# Reshaping a minibinder against a phosphoribosyltransferase

The starting design is a 63-residue minibinder that rests two helices against a phosphoribosyltransferase from the Terrabacteria group. All structures and binding changes described here are computed, not measured.

Target: MDDRMSDKTSLDFTTISQRLKALTLPEVDYVVGIATGGIVPAAMVAHQLDKPLALMRVQHRDEDNTPIYEPPLLSTSPSLPGDALRILLVDDVCVSGGTLQTAKQALGDRHITTLVMKGQGDYVLFPEIAACVNWPWKPPR

Starting design: MSRKLRRRRIKKGFKEFAKDNGEELKRILRIAKDAARDDPEMYKLFAQLLSVVENGDEDFEEV

In silico complex, binder last:
């Protein structure tokens, strides 16, 4: 058993949901989730906040997982009404910020607050976890 | 009744994304639903979203 890599933190929906409920988020009009990792977290937080949801896809890599997009490519645009001015932008893990930056640019002059499960963002759900996480919505290996 | 109405806007977002990403959503929602089996609120959410992606149940106003 690998020490650090095999010591991934396993989280269940109860733990994640409780942490989301304890988080104080700003008032927003719409939740936007970034596929694929942000799909489930965005659904959970939109449900908790009772806010509408849109999904988008931002891609650093082509269909062969080759890193060819710089800056990343917006491959699926979110469908947002004109009065969705305050956005909660949700992803699972942010290390470098390129995906969030591309998503923010695609969202235009809206007020964007970012929420990530781990890594870097305006709000980070698990700021204390450095190790990789076994998210309950990820396939087992 | 009112909980059903509140989830309609989340269902709509998933249905729009599913037009070009349906297989991805089904795969993720099946995993999430299974993982949420001991959390009734989350299980119901993912089951309803999966149903919308699989069957278009958002247009269904029947009980």
């Amino acid at each position: 058993m690998d020490d650090r890599m095999s010591d991934k933190t396993s989280l269940d929906f109860t733990t994640i949901s409780q942490r989301l409920k304890a988080l104080t988020l700003p008032e927003v009009d719409y939740v936007v989730g970034i596929a694929t990792g942000g799909i489930v977290p965005a659904a959970m937080v939109a449900h908790q906040l009772d806010k509408p949801l849109a999904l988008m896809r931002v891609q650093h890599r082509d269909e062969d997982n080759t890193p060819i997009y710089e800056p990343p490519l917006l491959s699926t645009s979110p469908s947002l009404p004109g009065d969705a001015l305050r956005i909660l932008l949700v992803d699972d893990v942010c290390v470098s910020g390129g995906t969030l930056q591309t998503a923010k640019q695609a969202l235009g002059d809206r007020h964007i607050t970012t929420l990530v499960m781990k890594g870097q963002g305006d709000y980070v759900l698990f700021p204390e976890i450095a190790a990789c996480v076994n998210w309950p919505w990820k396939p087992p290996r | 009744m009112s909980r059903k109405l509140r989830r309609r806007r989340i269902k709509k977002g998933f249905k729009e994304f599913a037009k070009d990403n349906g297989e991805e959503l089904k795969r993720i929602l099946r995993i999430a639903k299974d993982a949420a089996r001991d959390d009734p609120e989350m299980y119901k959410l993912f089951a309803q979203l999966l149903s919308v992606v699989e069957n278009g149940d958002e247009d269904f106003e029947e009980v």

The binder's first helix runs from target D50 and P52, past target L53, L55 and I39, to target W137. Its second helix sets M42 and F46 against target M44, while binder E41 forms a salt bridge with target K21.

Each step mutates the current lead, the best design so far. Residues belong to the binder unless marked as the target's.

## Step 1: A32Y

Problem: Does A32Y help or hurt predicted binding?

Solution: It hurts. In the first helix, alanine touches target F13, and tyrosine also reaches target V40 and W137. The added contact brings no benefit, perhaps because the ring crowds the site.

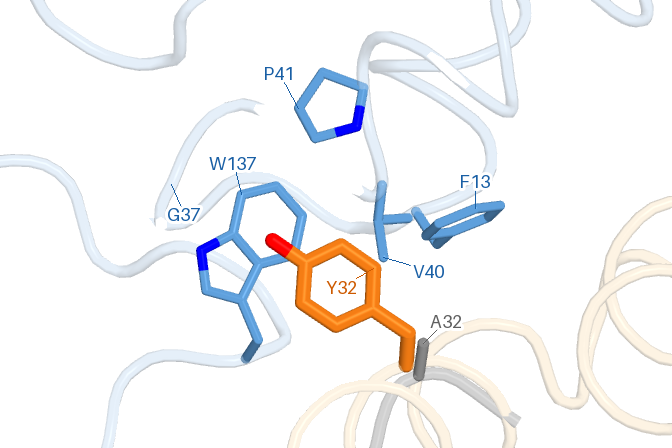
A32Y, with the old side chain gray, the new one orange, and target residues including F13, V40 and W137 blue. Dashes in these pictures mark polar contacts in a single prediction; the description keeps to bonds found in a majority of the models.

## Step 2: R7G/E24F/E41R/F46S

Problem: Does R7G/E24F/E41R/F46S reduce predicted binding?

Solution: Yes, sharply, and the binder can no longer be placed reliably. Previously, E24 and E41 formed salt bridges with target R57 and K21, and F46 lay against target F13, V40 and M44. Removing those acids and that ring together may leave too little to anchor the helices.

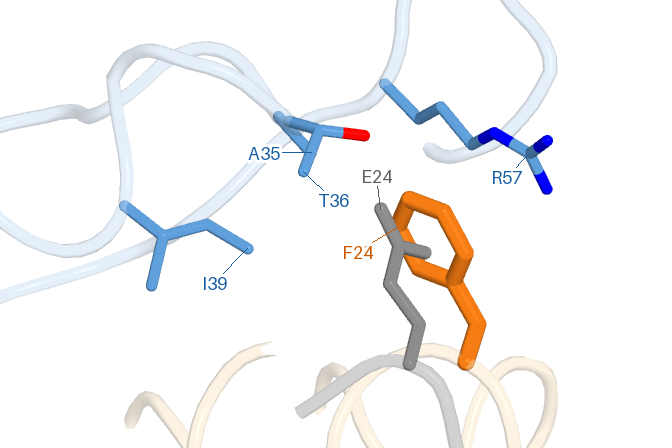
E24F beside target T36, I39 and R57.

## Step 3: G13L

Problem: Is modelled binding impaired by G13L?

Solution: No, it's preserved. Glycine only grazes target L53, whereas leucine lies along target strand residues L53, A54 and L55. Nearby R9 and I10 lose contacts, which may cancel the gain, and the mutation is not kept.

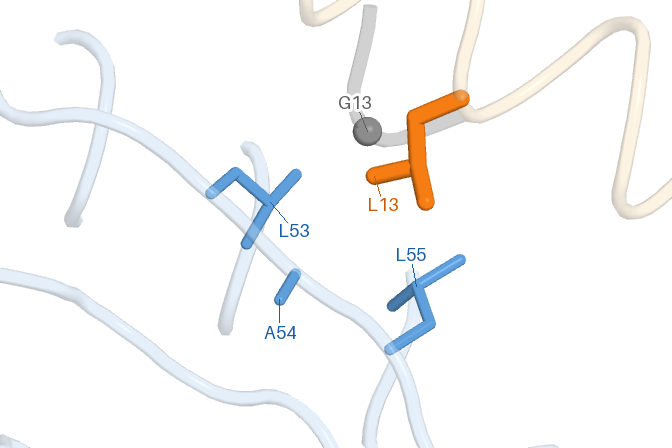
G13L beside target L53, A54 and L55.

## Step 4: E41D

Problem: Is E41D expected to help or hurt?

Solution: Neither. The shorter acid keeps the hydrogen bond to target H47 but loses the salt bridge to target K21, suggesting that this bridge is dispensable. The starting design remains the current lead.

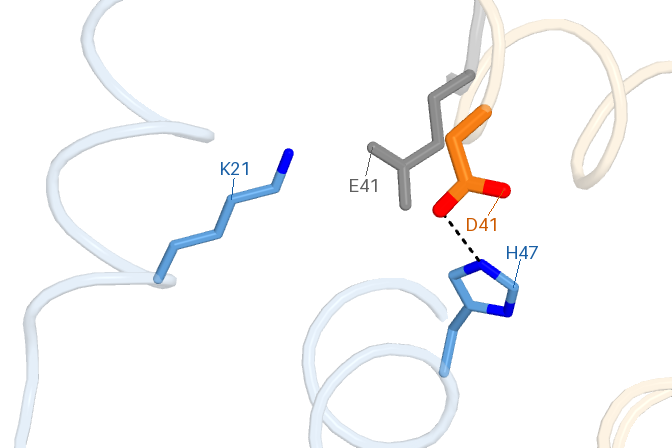
E41D with target K21 and H47.

## Step 5: R9K/I10S/L25H/E41Q

Problem: Does R9K/I10S/L25H/E41Q reduce computed binding?

Solution: Yes, greatly. Serine gives up I10's packing against target A46, H47 and L53, glutamine loses E41's hold on target K21 and H47, and the binder shifts. Polar histidine beside hydrophobic target I39 may add to the cost.

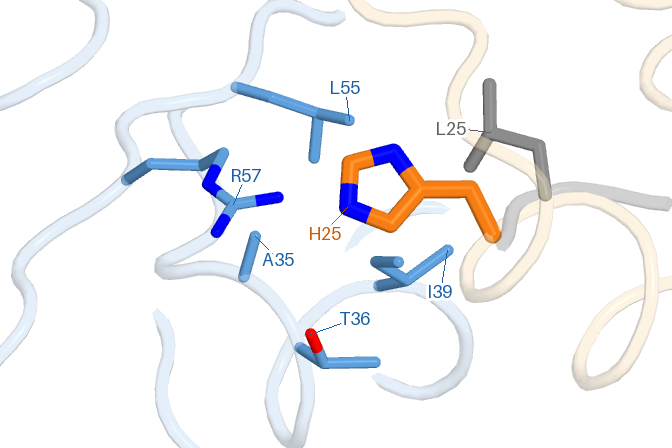
L25H near target I39 and L55.

## Step 6: E16K/F17Y/N21H/I31R

Problem: Is predicted binding impaired by E16K/F17Y/N21H/I31R?

Solution: Not at all; it's enhanced, and this becomes the current lead. K16 hydrogen-bonds to target S79, where glutamate had no stable partner. Y17 keeps most of the old ring's packing and adds a hydrogen bond to target R57, while position 21 switches its bond from target R57 to target T76. R31 extends its predecessor's contacts to target K138. The new polar links plausibly help, but no mutation can be credited alone.

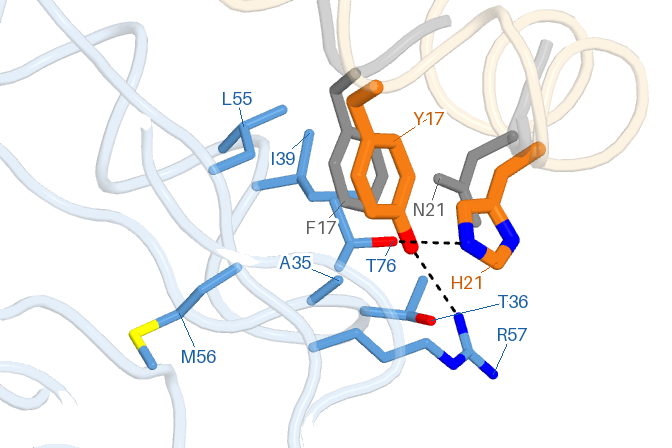
F17Y and N21H with target L55, R57 and T76.

## Step 7: G13S

Problem: Does G13S help or hurt modelled binding?

Solution: It helps, and joins the current lead. Where glycine offered little, serine touches target A54 and hydrogen-bonds to the backbone of target L55. Leucine added packing here without benefit, albeit in the starting design, so the hydrogen bond is the likelier explanation.

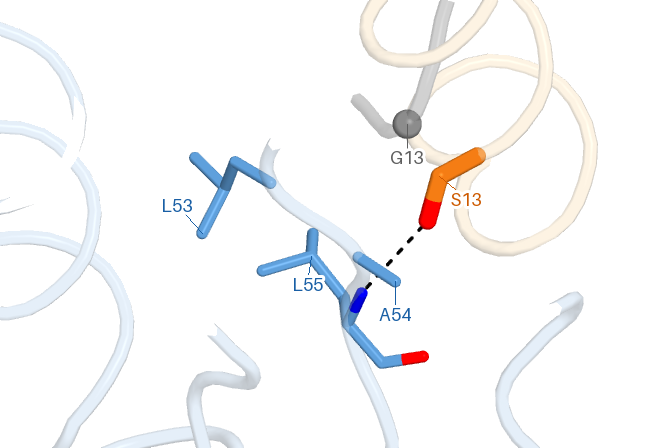
G13S alongside target L53, A54 and L55.

## Step 8: S13A/K16E/H21N/R31L

Problem: Does S13A/K16E/H21N/R31L reduce predicted binding?

Solution: Yes, by a wide margin. Alanine cannot make serine's bond to target L55, glutamate drops the hydrogen bonding K16 now makes with target S77, and N21 only brushes target R57. L31 still meets target W137 and P139, so the lost polar links look more important.

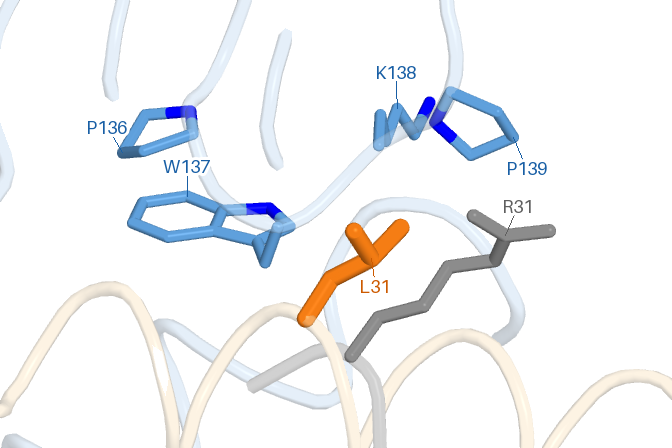
R31L with target W137, K138 and P139.

## Step 9: K12E/S13G/K16E/R31L

Problem: Is computed binding impaired by K12E/S13G/K16E/R31L?

Solution: Yes, it's impaired. Positions 13 and 16 again lose their bonds to target L55 and S77, and position 31 keeps target W137 but releases target P139. K12 had little contact to lose, so suspicion again falls on the missing hydrogen bonds.

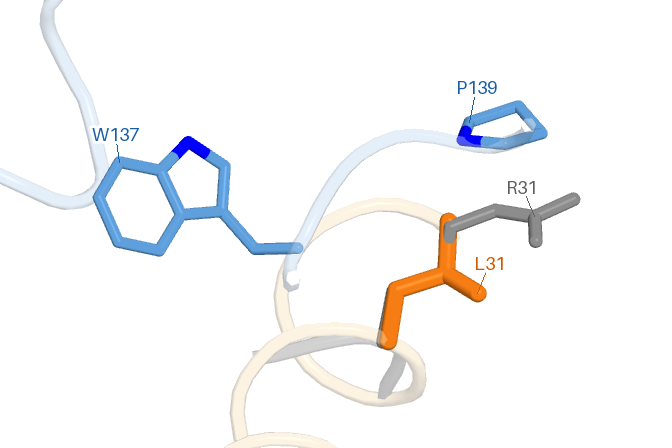
R31L beside target W137 and P139.

## Step 10: D39S

Problem: Is D39S predicted to help or hurt?

Solution: It hurts badly. From the loop between the helices, D39 rests on target F13 and hydrogen-bonds to target S17. Serine merely skims target F13 and T14, probably lacking the reach and charge to hold this loop in place.

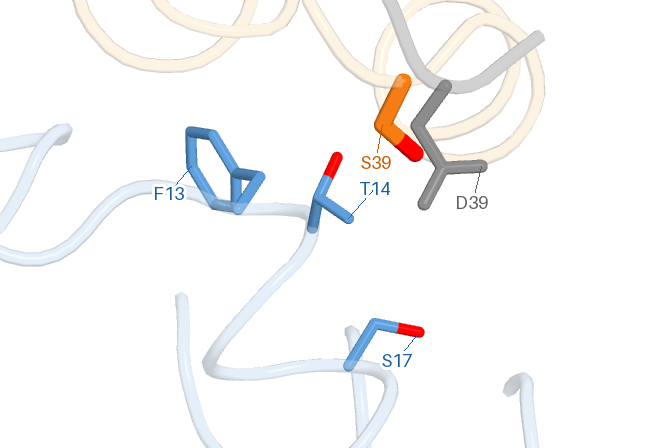
D39S near target F13, T14 and S17.

## Step 11: L25F

Problem: Does L25F reduce modelled binding?

Solution: Yes, severely. Both side chains touch target I39, so local contacts don't explain the drop. Farther along the first helix, R9 loses target Y30 and P81, hinting that the larger ring changes how the helix sits.

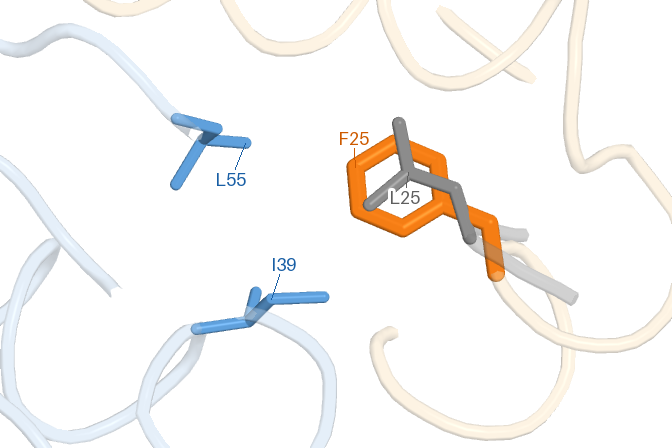
L25F with target I39 and L55.

## Step 12: S13E/K16Y/E41I/L45F

Problem: Is predicted binding impaired by S13E/K16Y/E41I/L45F?

Solution: Yes, it's weakened. E13 preserves the bond to the target L55 backbone, and F45 keeps leucine's partners. However, Y16 loses target S77, and I41 cannot make glutamate's polar links to target K21 and H47. Those losses may contribute, as may the added bulk at 45.

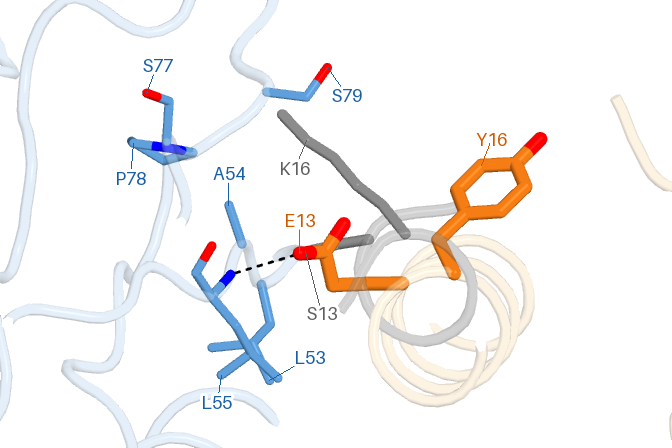
S13E and K16Y near target A54, L55 and S77.

## Step 13: F14L/I28L/A32P/E41R

Problem: Does F14L/I28L/A32P/E41R help or hurt computed binding?

Solution: It hurts. Position 14 loses target L53, position 28 loses target I39, and R41 finds no lasting partner where glutamate paired with target K21. Proline adds contact with target W137, but it lacks a backbone NH and may strain the first helix.

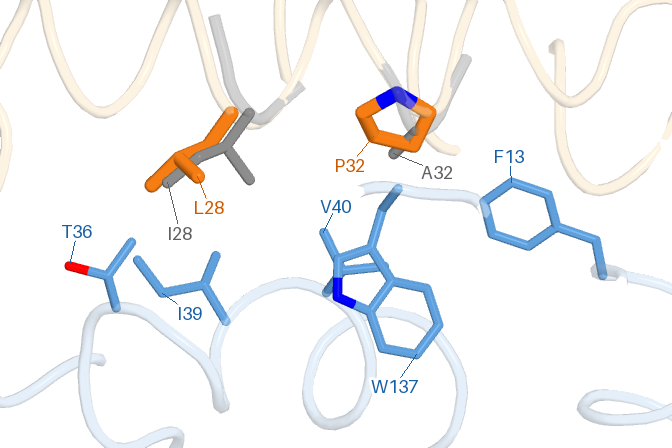
I28L and A32P with target T36, I39, V40 and W137.

## Step 14: S13A/A36S/D39H/Q48H

Problem: Is S13A/A36S/D39H/Q48H expected to reduce binding?

Solution: Yes, dramatically. Position 36 still touches target F13, and position 48 stays off the interface. The likelier causes are the hydrogen bonds that vanish, from S13 to target L55 and from D39 to target S17.

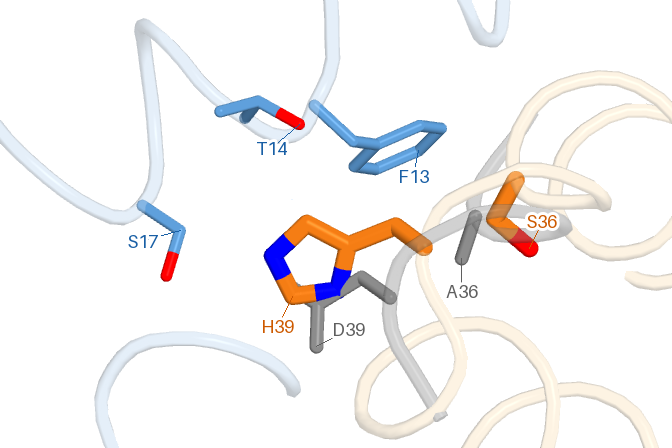
D39H and A36S beside target F13, T14 and S17.

## Step 15: R9H/K16E/R31L/E58I

Problem: Is modelled binding impaired by R9H/K16E/R31L/E58I?

Solution: Yes, heavily. H9 gains a hydrogen bond to target Y30 but forfeits arginine's salt bridge to target D83, and E16 loses target S77. L31 retains its packing, and position 58 remains out of contact, suggesting that the long, positive side chains at 9 and 16 matter.

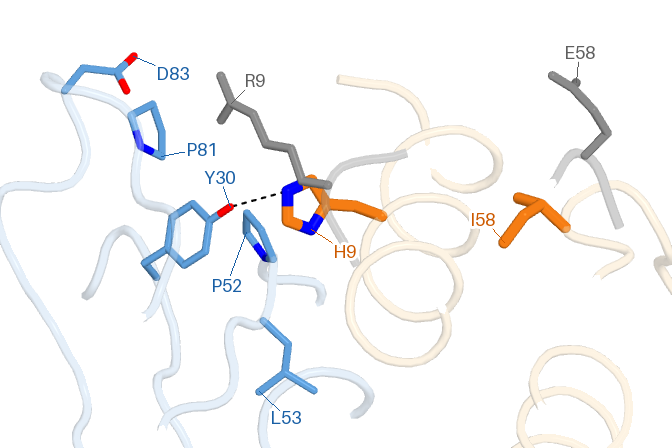
R9H and E58I, shown with target Y30, P52, P81 and D83.

## Step 16: L45F

Problem: Does L45F help or hurt predicted binding?

Solution: It hurts. On the second helix, either side chain meets target A43 and H47, leaving no clear local explanation. Distant R9 loses its salt bridge to target D83, so the ring may nudge the whole binder.

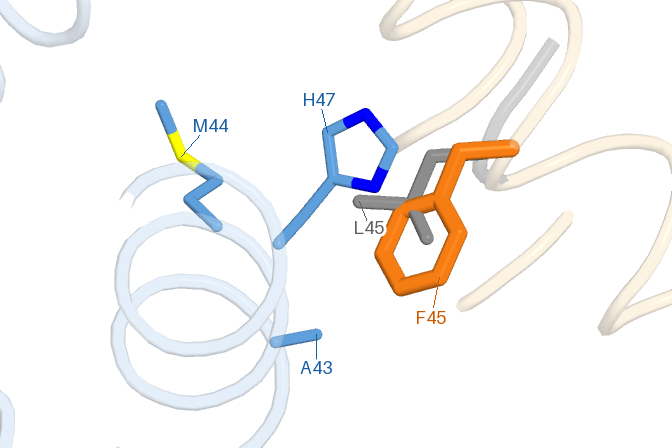
L45F with target A43, M44 and H47.

## Step 17: R6H/R9M/E24F/L25M

Problem: Does R6H/R9M/E24F/L25M reduce computed binding?

Solution: Yes, steeply. The salt bridges from R6, R9 and E24 to target D50, D83 and R57, respectively, all disappear, while M25 stays against target I39. Every new side chain touches the target, but apparently that cannot replace charge pairing.

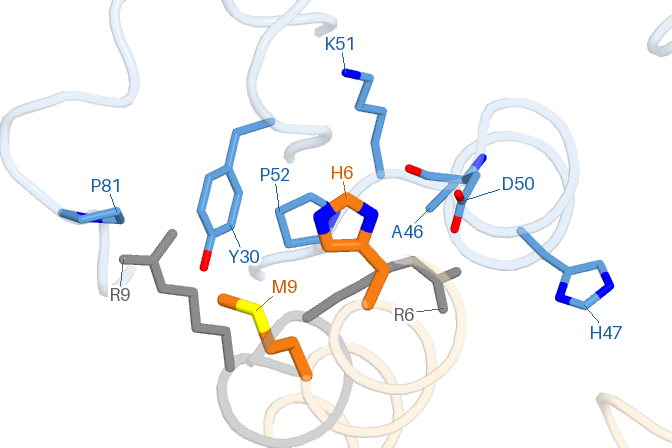
R6H and R9M near target Y30, D50 and P52.

## The final design

The best design is the lead from step 7, carrying G13S/E16K/F17Y/N21H/I31R. It is predicted to bind far better than the start, and its interface is modelled with confidence.

Final design: MSRKLRRRRIKKSFKKYAKDHGEELKRILRRAKDAARDDPEMYKLFAQLLSVVENGDEDFEEV

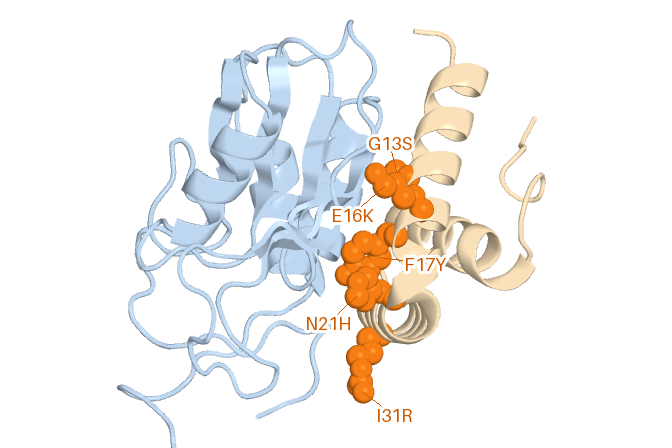
The final complex, with the target pale blue, the binder pale orange and the changed side chains as orange spheres.

## What this target wants from a binder

The predictions favor a hydrophobic center of well-fitted side chains: F14 against target L53 and L55, L25 and I28 against target I39, and M42, L45 and F46 over the target helix bearing A43, M44 and H47. Leucine is preferred to phenylalanine at 25 and 45, and alanine to tyrosine at 32.

Around that center, they favor specific polar partners. Single mutations support serine at 13 for the target L55 backbone and aspartate at 39 for target S17. Grouped mutations support K16, Y17, H21 and R31 as a set, along with arginines at 6 and 9 and glutamate at 24 facing opposite charges. Either acid serves at 41, beside target H47.

The predictions argue against new aromatic bulk at 25, 32 or 45 and against giving up the hydrogen bond at 39. Less directly, they discourage glutamate at 16 and trading the first helix's salt bridges for packing.